The target is a Methanomicrobiales response regulator with CheY-like receiver, AAA-type ATPase and DNA-binding domains.

Target sequence, possibly a single domain: MAGKAKILLMDDEQIILDVTNEVLAFLGYDVMFAQDGAAAVELYRREKEAGAPFDAVILDLSVPEGMGGKEAMQKLREYDPSVKAIVSSGYANDPAVTAYSDYGFSAKLTKPYKITDLKATLEELLKK

Starting antibody Fv, numbered sequentially along each chain: VH: QVQLVQSGAEVKKPGSSVKVSCKASGGTSDFDVFSWVRQAPGQGLEYLGEVLNFSGKANYNKKFKGRVTITADKSTSTAYMELSSLRSEDTAVYYCARGEIELGQYPATFEYWGQGTMVTVSS VL: DVVMTQSPLSLPVTLGQPASISCRSSQSLQYGYGRGDLNWFQQRPGQSPRRLIYKVSNRDSGVPDRFSGSGSGTDFTLKISRVEAEDVGVYYCMQTLQRPYTFGQGTKLEIK

Co-folded model of the target and the binder:
Amino acid sequence: MAGKAKILLMDDEQIILDVTNEVLAFLGYDVMFAQDGAAAVELYRREKEAGAPFDAVILDLSVPEGMGGKEAMQKLREYDPSVKAIVSSGYANDPAVTAYSDYGFSAKLTKPYKITDLKATLEELLKK
Amino acid sequence: QVQLVQSGAEVKKPGSSVKVSCKASGGTSDFDVFSWVRQAPGQGLEYLGEVLNFSGKANYNKKFKGRVTITADKSTSTAYMELSSLRSEDTAVYYCARGEIELGQYPATFEYWGQGTMVTVSS
Amino acid sequence: DVVMTQSPLSLPVTLGQPASISCRSSQSLQYGYGRGDLNWFQQRPGQSPRRLIYKVSNRDSGVPDRFSGSGSGTDFTLKISRVEAEDVGVYYCMQTLQRPYTFGQGTKLEIK
């Protein structure tokens, strides 16, 4: 059997990272995290080049003091067109959420979201 | 309806420990968060920490690091707070509070509160 | 730690009149487009705290509509449109954006 699926979680708020990390670990995922989009892109690249690629990324749309999820997604797609990404946002009406596939995202999670929604979204995304 | 019932009042000597229980009824979930808050006589509210029911992971206010232990027992739907090396300034009413995790926001919403447990520390 | 500052600390109000309590945080409580992680609690004499408002402006179930919350960033307000005798108590704001969660000092509301 393959090891645990590996998730990159990007959010600028440490408490959100801490809690979501705890939930993802409970659901059986390996998790690494970044506090802005620039760190997420660098970590994604580093792990892929080291032969330990992420299976999915979860990108928070808004990062007031740094690169947000929209720019991060653009850079990730340039580096790895096959990246599987979920946009996470409290802004349900943002075009990057409502039309997420146009921005290259594979799914969305509108904050706040249930643990069951996170589980179902990841299971569907990682199917096959 | 969720109800939180705490253990009874305690009188303790300086240097000892106290363990307060908080039993939840009316529907519990692996995704509950139990938080502890205290209120010294005539004073405001002070957060001590929390425990995530699904993992048993606790987070503490650093002011109390090393003296407070917060745990949960899923089988009995009960959370516990233990405070060690008690001092007179720890005399307070200790409240438990419960919320449910929703992701993308803070884990504790303080929706339901216990009745409080008076802990008196005197020589 | 995020410092929460309430004013006034003592609020004598004539029955039937409006009341307003201010809460200020030492840093922004806003993330994204949300209004912030600011909550309001009421503690009636001899009772446990009760949550009134969460996420700035959302009333809990069973809270009368004379209570309302507003604000954003660092400045938040709890308003009571017409004070009733049962409203006597201490009101606390609390931020839950980051640990440790912190409360304001409390505002004691009394009928004069």
């Amino acid at each position: 059997m393959a090891g645990k699926a590996k998730i990159l979680l990007m959010d600028d708020e440490q408490i959100i990272l801490d809690v979501t990390n705890e939930v993802l670990a409970f659901l059986g995922y390996d998790v690494m995290f970044a506090q802005d989009g620039a760190a997420a892109v660098e970590l994604y690249r580093r792990e892929k080049e080291a032969g330990a690629p992420f299976d999915a990324v979860i990108l928070d749309l808004s990062v007031p003091e740094g690169m947000g999820g929209k720019e991060a997604m653009q850079k990730l797609r340039e580096y790895d067109p096959s990246v599987k990404a979920i946009v996470s946002s409290g802004y349900a009406n943002d075009p990057a959420v409502t039309a997420y596939s146009d921005y290259g995202f594979s799914a969305k999670l509108t904050k706040p979201y249930k643990i069951t929604d996170l589980k179902a979204t990841l299971e569907e995304l990682l199917k096959k | 309806q969720v109800q939180l019932v705490q253990s009874g009042a305690e009188v303790k000597k300086p240097g000892s420990s106290v363990k307060v229980s908080c039993k939840a009824s009316g529907g519990t979930s692996d995704f509950d968060v139990f938080s502890w808050v205290r209120q010294a006589p005539g004073q405001g509210l002070e957060y001590l920490g929390e425990v995530l029911n699904f993992s048993g992971k606790a987070n503490y206010n650093k002011k109390f690091k090393g003296r407070v232990t917060i745990t949960a027992d899923k089988s009995t739907s009960t959370a516990y707070m233990e405070l060690s090396s008690l001092r007179s300034e720890d005399t307070a009413v200790y409240y438990c509070a419960r919320g449910e995790i929703e992701l993308g926001q803070y884990p504790a919403t303080f929706e339901y509160w216990g009745q409080g447990t008076m802990v008196t520390v005197s020589s | 730690d995020v410092v929460m500052t309430q004013s006034p600390l003592s609020l004598p109000v004539t029955l039937g009149q409006p009341a307003s309590i201010s809460c200020r945080s030492s840093q922004s409580l806003q993330y994204g487009y949300g209004r912030g992680d600011l909550n309001w609690f009421q503690q009636r004499p001899g009772q446990s705290p009760r949550r009134l408002i969460y996420k700035v402006s959302n009333r809990d179930s069973g809270v009368p509509d004379r209570f309302s919350g507003s604000g954003s960033g660092t400045d938040f307000t709890l308003k009571i449109s017409r004070v009733e005798a049962e409203d006597v108590g201490v009101y606390y704001c609390m931020q839950t954006l980051q640990r440790p969660y912190t409360f304001g000092q409390g505002t004691k509301l009394e009928i004069k």

All structures and binding effects described here were computed, not measured.

Trial 1 combined H:Phe54Leu and H:Glu102Tyr (H: and L: mark the heavy and light chains; target residues have no prefix). H:Phe54, in CDR-H2, had rested on helix residues Glu22, Val23 and Phe26, while H:Glu102, in CDR-H3, formed a salt bridge with Lys114. Predicted affinity fell, and the starting design remained the parent. No reliable pose emerged to show which swap was responsible.

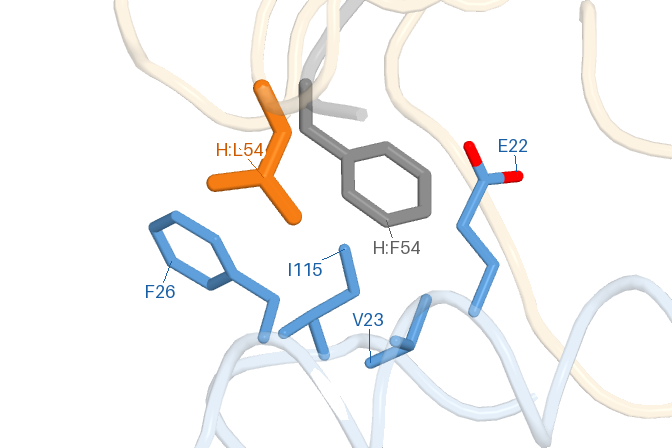
H:Phe54Leu beside Glu22, Val23 and Phe26, with the old side chain gray, the new one orange and target residues blue. Here and below, any dashes link polar atoms that lie close in one sampled model; the description keeps to bonds found in a majority of the models.

Trial 2 paired H:Asp30Ile with H:Leu103His. H:Asp30, in CDR-H1, had grazed Phe26. H:Leu103, in CDR-H3, sat among Val23, Tyr113, Ile115 and Leu118, sharing a backbone hydrogen bond with Tyr113. The result was a large predicted loss. The complex could not be modelled confidently, but polar histidine may suit that hydrophobic patch poorly.

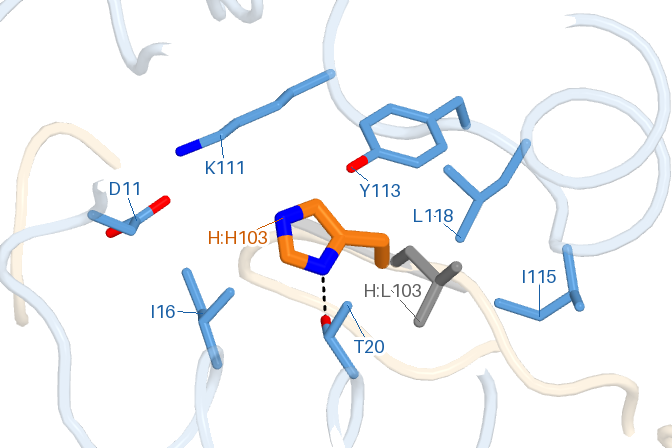
H:Leu103His among the target's Thr20, Tyr113, Ile115 and Leu118.

Trial 3 changed the same leucine alone, with H:Leu103Ile. This was predicted to improve binding and became the parent. Isoleucine kept the backbone bond and the packing against Tyr113 and Ile115, trading Val23 and Leu118 for Thr20. H:Asp30 settled against Phe26 and H:Glu102 against Tyr113, although H:Lys57 lost its packing with Glu22. Branching nearer the backbone may have seated the loop better.

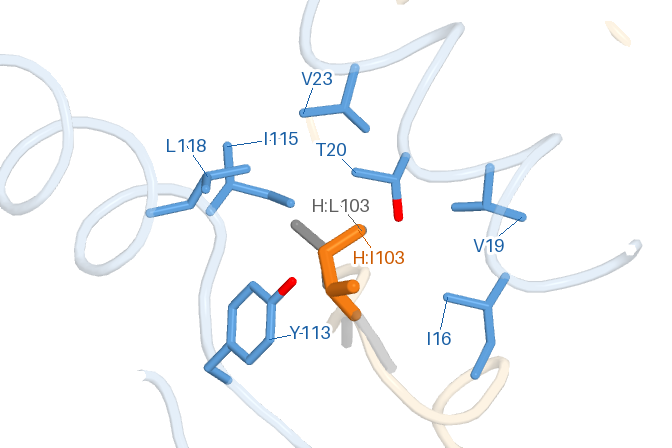
H:Leu103Ile with the target's Thr20, Val23, Tyr113 and Ile115.

Trial 4 introduced H:Glu102Trp and L:Lys55Met. The glutamate had lain against Tyr113 and paired with Lys114; the lysine, in CDR-L2, only brushed Pro112. Predicted affinity was essentially unchanged, so the parent stayed. Tryptophan covered Pro112, Tyr113 and Lys114, and methionine also met Pro112. The added packing may have offset the missing salt bridge and lost light-chain contacts with Ile16 and Ser62.

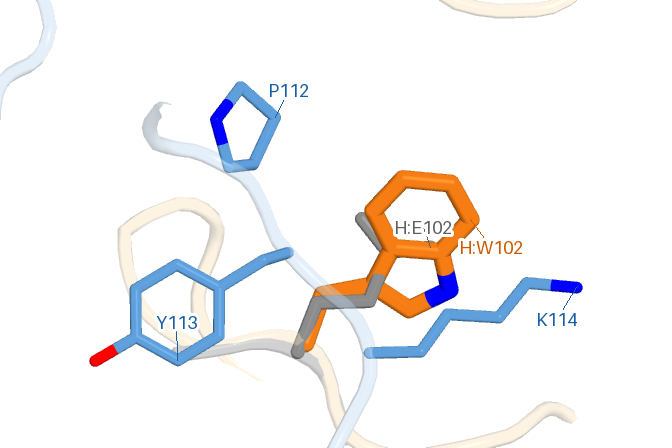
H:Glu102Trp beside the target's Pro112, Tyr113 and Lys114.

Trial 5 made the adjacent swaps H:Ile101Arg and H:Glu102Asn, replacing a light contact with Val19 and Ile115 and the partner of Lys114. Predicted affinity fell sharply. Without a dependable pose the cause is uncertain, though adding positive charge and removing negative charge near Lys114 could be unfavorable.

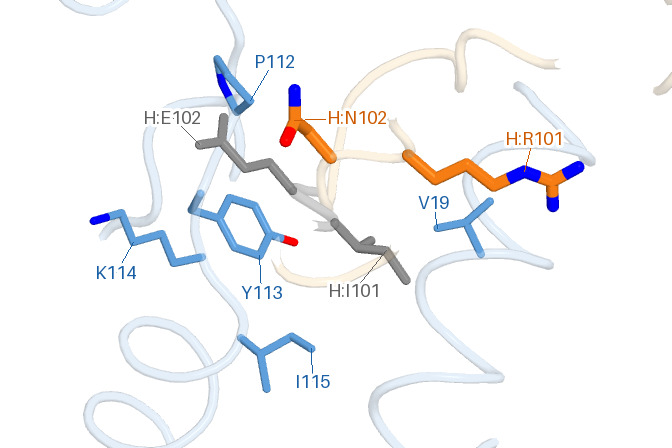
H:Ile101Arg and H:Glu102Asn near the target's Val19, Lys114 and Ile115.

Trial 6 joined H:Phe31Tyr to H:Gln105Leu. H:Phe31, in CDR-H1, had contacted Val23, Phe26 and Ile115, while H:Gln105 skimmed Pro112. The pair brought a large predicted gain, and both were carried forward. Tyrosine retained Phe26 and Ile115, and leucine still hardly reached Pro112. Elsewhere, H:Lys57 regained its packing with Glu22 and H:Pro107 with Ile15. These modest changes do not explain the size of the gain, and neither swap can be credited alone.

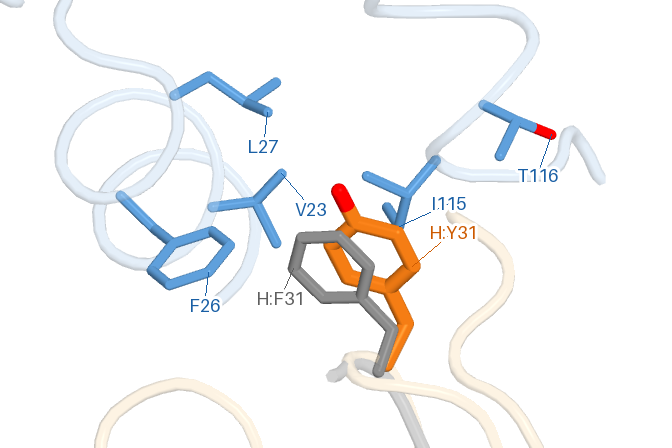
H:Phe31Tyr among the target's Val23, Phe26, Leu27 and Ile115.

Trial 7 tested H:Tyr31Leu, replacing the ring that lay against Phe26 and Ile115. This single swap was predicted to impair binding severely, and no trustworthy pose resulted. Since both phenylalanine and tyrosine had been accommodated, the site probably needs an aromatic ring's breadth as well as its hydrophobicity.

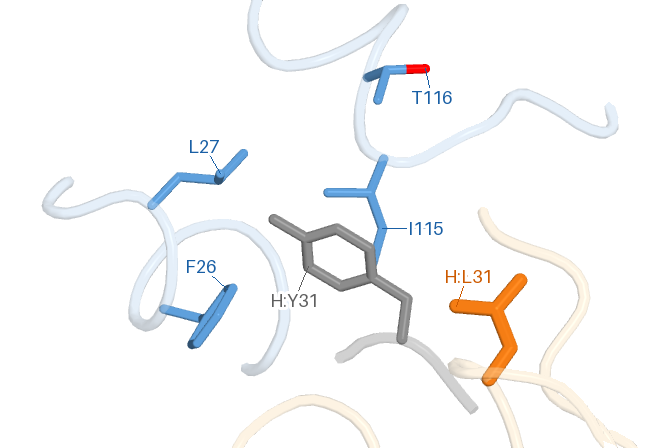
H:Tyr31Leu near the target's Phe26, Leu27 and Ile115.

Trial 8 altered CDR-H3 with H:Gly104Glu and H:Tyr106Phe. The glycine had just reached Lys111 and Pro112, and the tyrosine covered helix residues Ile15 and Val19. A large predicted loss followed. Glutamate pressed against Lys111 and Pro112 without forming a salt bridge, while phenylalanine kept only Val19. The loop may need glycine's backbone freedom, the tyrosine's reach to Ile15, or both.

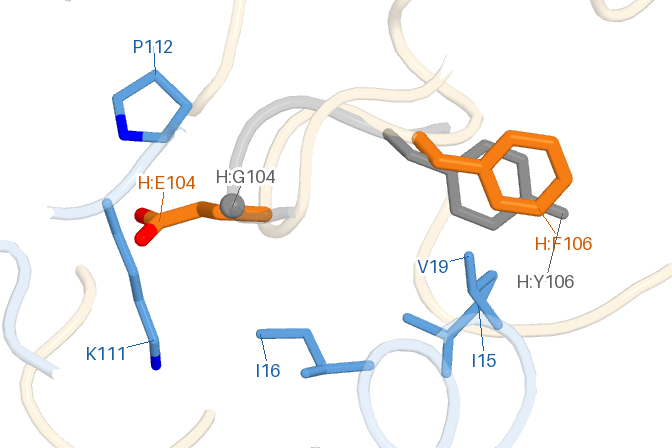
H:Gly104Glu and H:Tyr106Phe with the target's Ile15, Val19, Lys111 and Pro112.

Trial 9 combined H:Tyr31Gln and H:Glu102Pro, whose original side chains had touched Phe26 and Ile115, and Tyr113 and Lys114, respectively. Predicted affinity dropped steeply. The pose shifted: glutamine left Phe26 and hydrogen-bonded to the Ile115 backbone, proline met Val19, and the salt bridges from H:Lys57 to Glu22 and H:Glu100 to Lys114 disappeared. Either losing the ring or constraining CDR-H3 could have displaced the antibody.

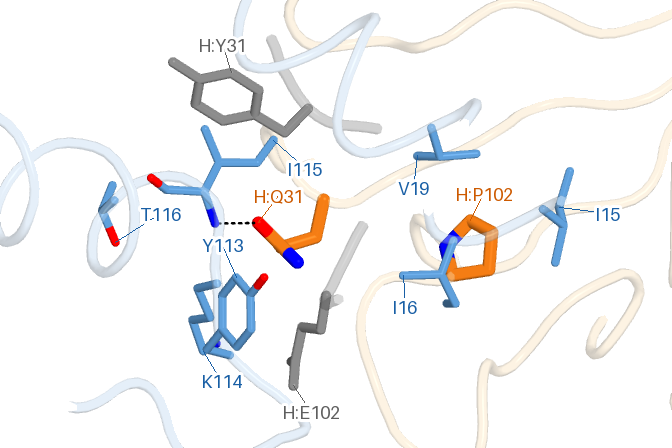
H:Tyr31Gln and H:Glu102Pro with the target's Val19, Tyr113, Lys114 and Ile115.

Trial 10 brought together H:Leu52Gln and H:Tyr106Pro. H:Leu52, in CDR-H2, had leaned on Glu22, and H:Tyr106 on Ile15 and Val19. The swaps were predicted to impair binding greatly. Glutamine hydrogen-bonded to Glu22, but the new proline made no lasting contact. Although H:Pro107 picked up Val19, it probably could not replace the tyrosine's broad cover of the helix.

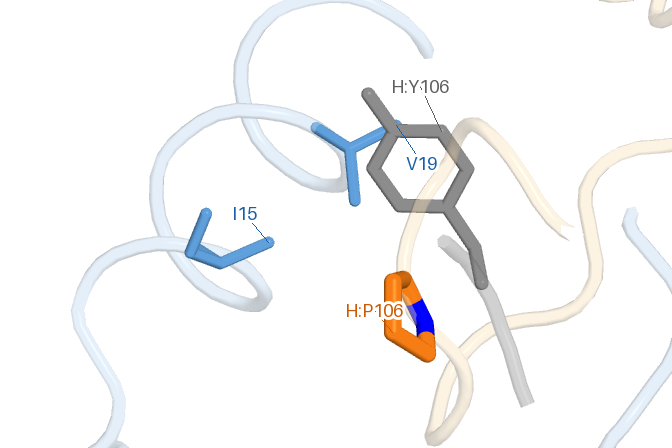
H:Tyr106Pro beside the target's Ile15 and Val19.

Trial 11 made H:Glu100Asp and L:Gly32Lys. H:Glu100 had formed a salt bridge with Lys114, while L:Gly32, in CDR-L1, lay at the fringe of Ser62 and Pro64. Predicted affinity rose, making this the new parent. The shorter aspartate had no stable target contact. The lysine, however, formed salt bridges with Asp11, Asp12 and Asp60, hydrogen-bonded to the Ser62 backbone, and lay along Glu13 and Pro64. H:Ser55 also gained a hydrogen bond to Glu22, and L:Tyr33 one to Asp60. Placing a positive charge in the acidic cluster plausibly outweighed repulsion from nearby Lys111, though the swaps were not tested separately.

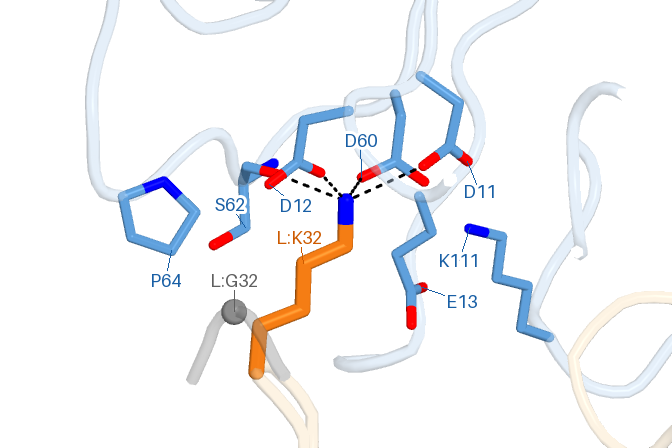
L:Gly32Lys among the target's Asp11, Asp12, Asp60, Ser62 and Lys111.

Trial 12 paired H:Thr109Ser, at a position with no persistent target contact, with L:Lys32Gln, at the acidic cluster. The predicted loss was large. Serine likewise stayed off the target, while glutamine touched only Ser62, and heavy-chain contacts with Ile15, Ile16 and Tyr113 were lost. The missing positive charge is the likelier cause, although an indirect effect of the serine cannot be excluded.

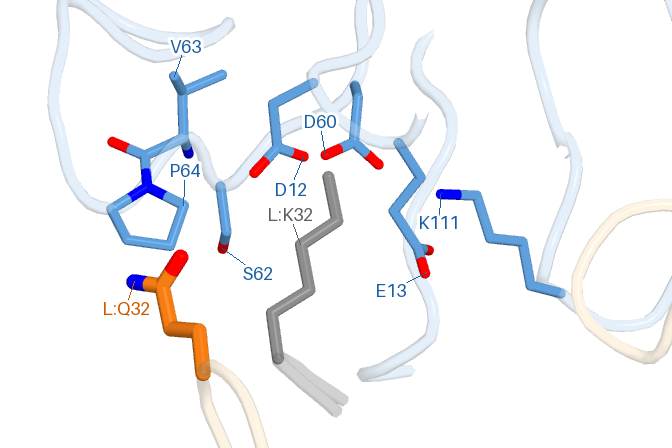
L:Lys32Gln near the target's Asp12, Asp60, Ser62 and Pro64.

Trial 13 combined H:Ser55Asn with H:Tyr106Pro. The serine had hydrogen-bonded to Glu22, and the tyrosine still spanned Ile15 and Val19. Predicted affinity fell far below the parent's. Asparagine preserved the hydrogen bond, whereas proline again failed to engage the target. Together with trial 10, this points to the proline swap, though both trials included another change.

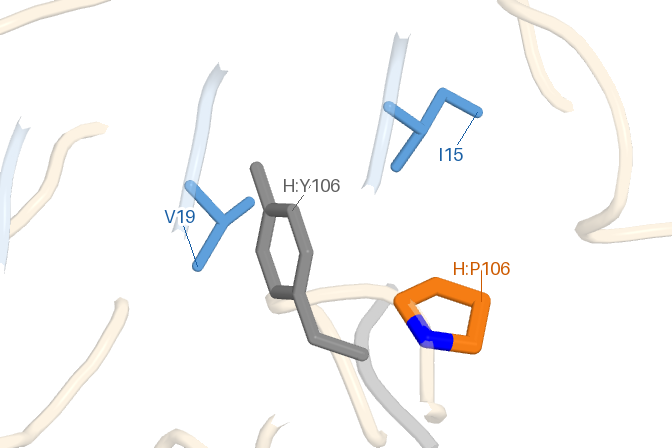
H:Tyr106Pro with the target's Ile15 and Val19.

Trial 14 introduced H:Tyr31Glu and H:Lys57Arg. The tyrosine had nestled against Phe26, Leu27 and Ile115, and the lysine against Glu22. The outcome was a large predicted loss. Arginine kept the Glu22 contact, but glutamate abandoned Phe26 and Leu27 and hydrogen-bonded to the backbones of Ile115 and Thr116. As in trial 9, new polar bonds apparently did not compensate for lost aromatic packing.

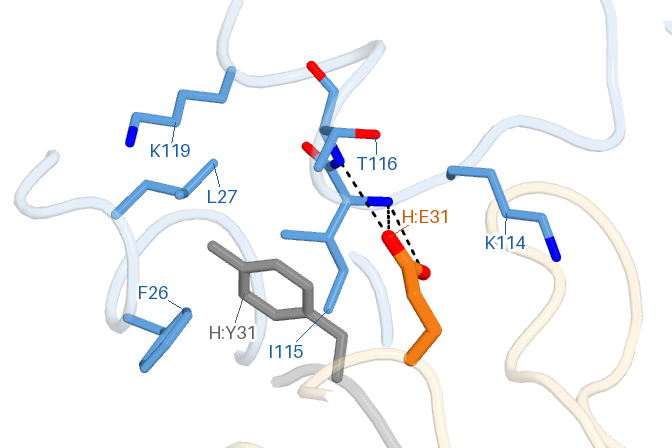
H:Tyr31Glu among the target's Phe26, Leu27, Ile115 and Thr116.

The best design was the one from trial 11, carrying H:Phe31Tyr, H:Glu100Asp, H:Leu103Ile, H:Gln105Leu and L:Gly32Lys. It showed a large predicted gain over the start, with a confidently modelled interface.

Final sequence: VH: QVQLVQSGAEVKKPGSSVKVSCKASGGTSDYDVFSWVRQAPGQGLEYLGEVLNFSGKANYNKKFKGRVTITADKSTSTAYMELSSLRSEDTAVYYCARGDIEIGLYPATFEYWGQGTMVTVSS VL: DVVMTQSPLSLPVTLGQPASISCRSSQSLQYKYGRGDLNWFQQRPGQSPRRLIYKVSNRDSGVPDRFSGSGSGTDFTLKISRVEAEDVGVYYCMQTLQRPYTFGQGTKLEIK

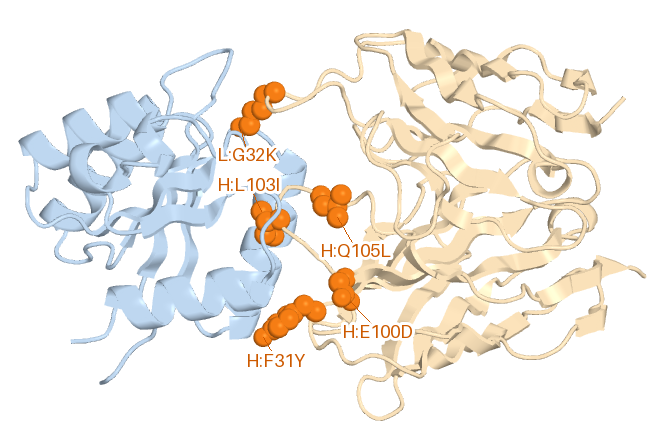
The final complex, with the target pale blue, the antibody pale orange and side chains that differ from the start as orange spheres.

The predictions favored a binder that combines hydrophobic packing on the target's helices with a positive charge at its acidic cluster. On the heavy chain, that meant an aromatic ring at H:31 against Phe26 and Ile115, isoleucine at H:103 with its backbone bonded to Tyr113, and probably tyrosine at H:106 over Ile15 and Val19. On the light chain, it meant lysine at L:32 facing Asp11, Asp12 and Asp60, beside L:Tyr33, which made broad contact but was never varied. The case for keeping H:Phe54 and H:Gly104 was weaker, each resting on one paired trial, while H:102 accepted tryptophan in one pairing.

The predictions disfavored nonaromatic residues at H:31, along with designs carrying histidine at H:103, arginine at H:101, proline at H:102 or H:106, or neutral glutamine at L:32. New hydrogen bonds did not rescue predicted affinity where aromatic packing had been given up.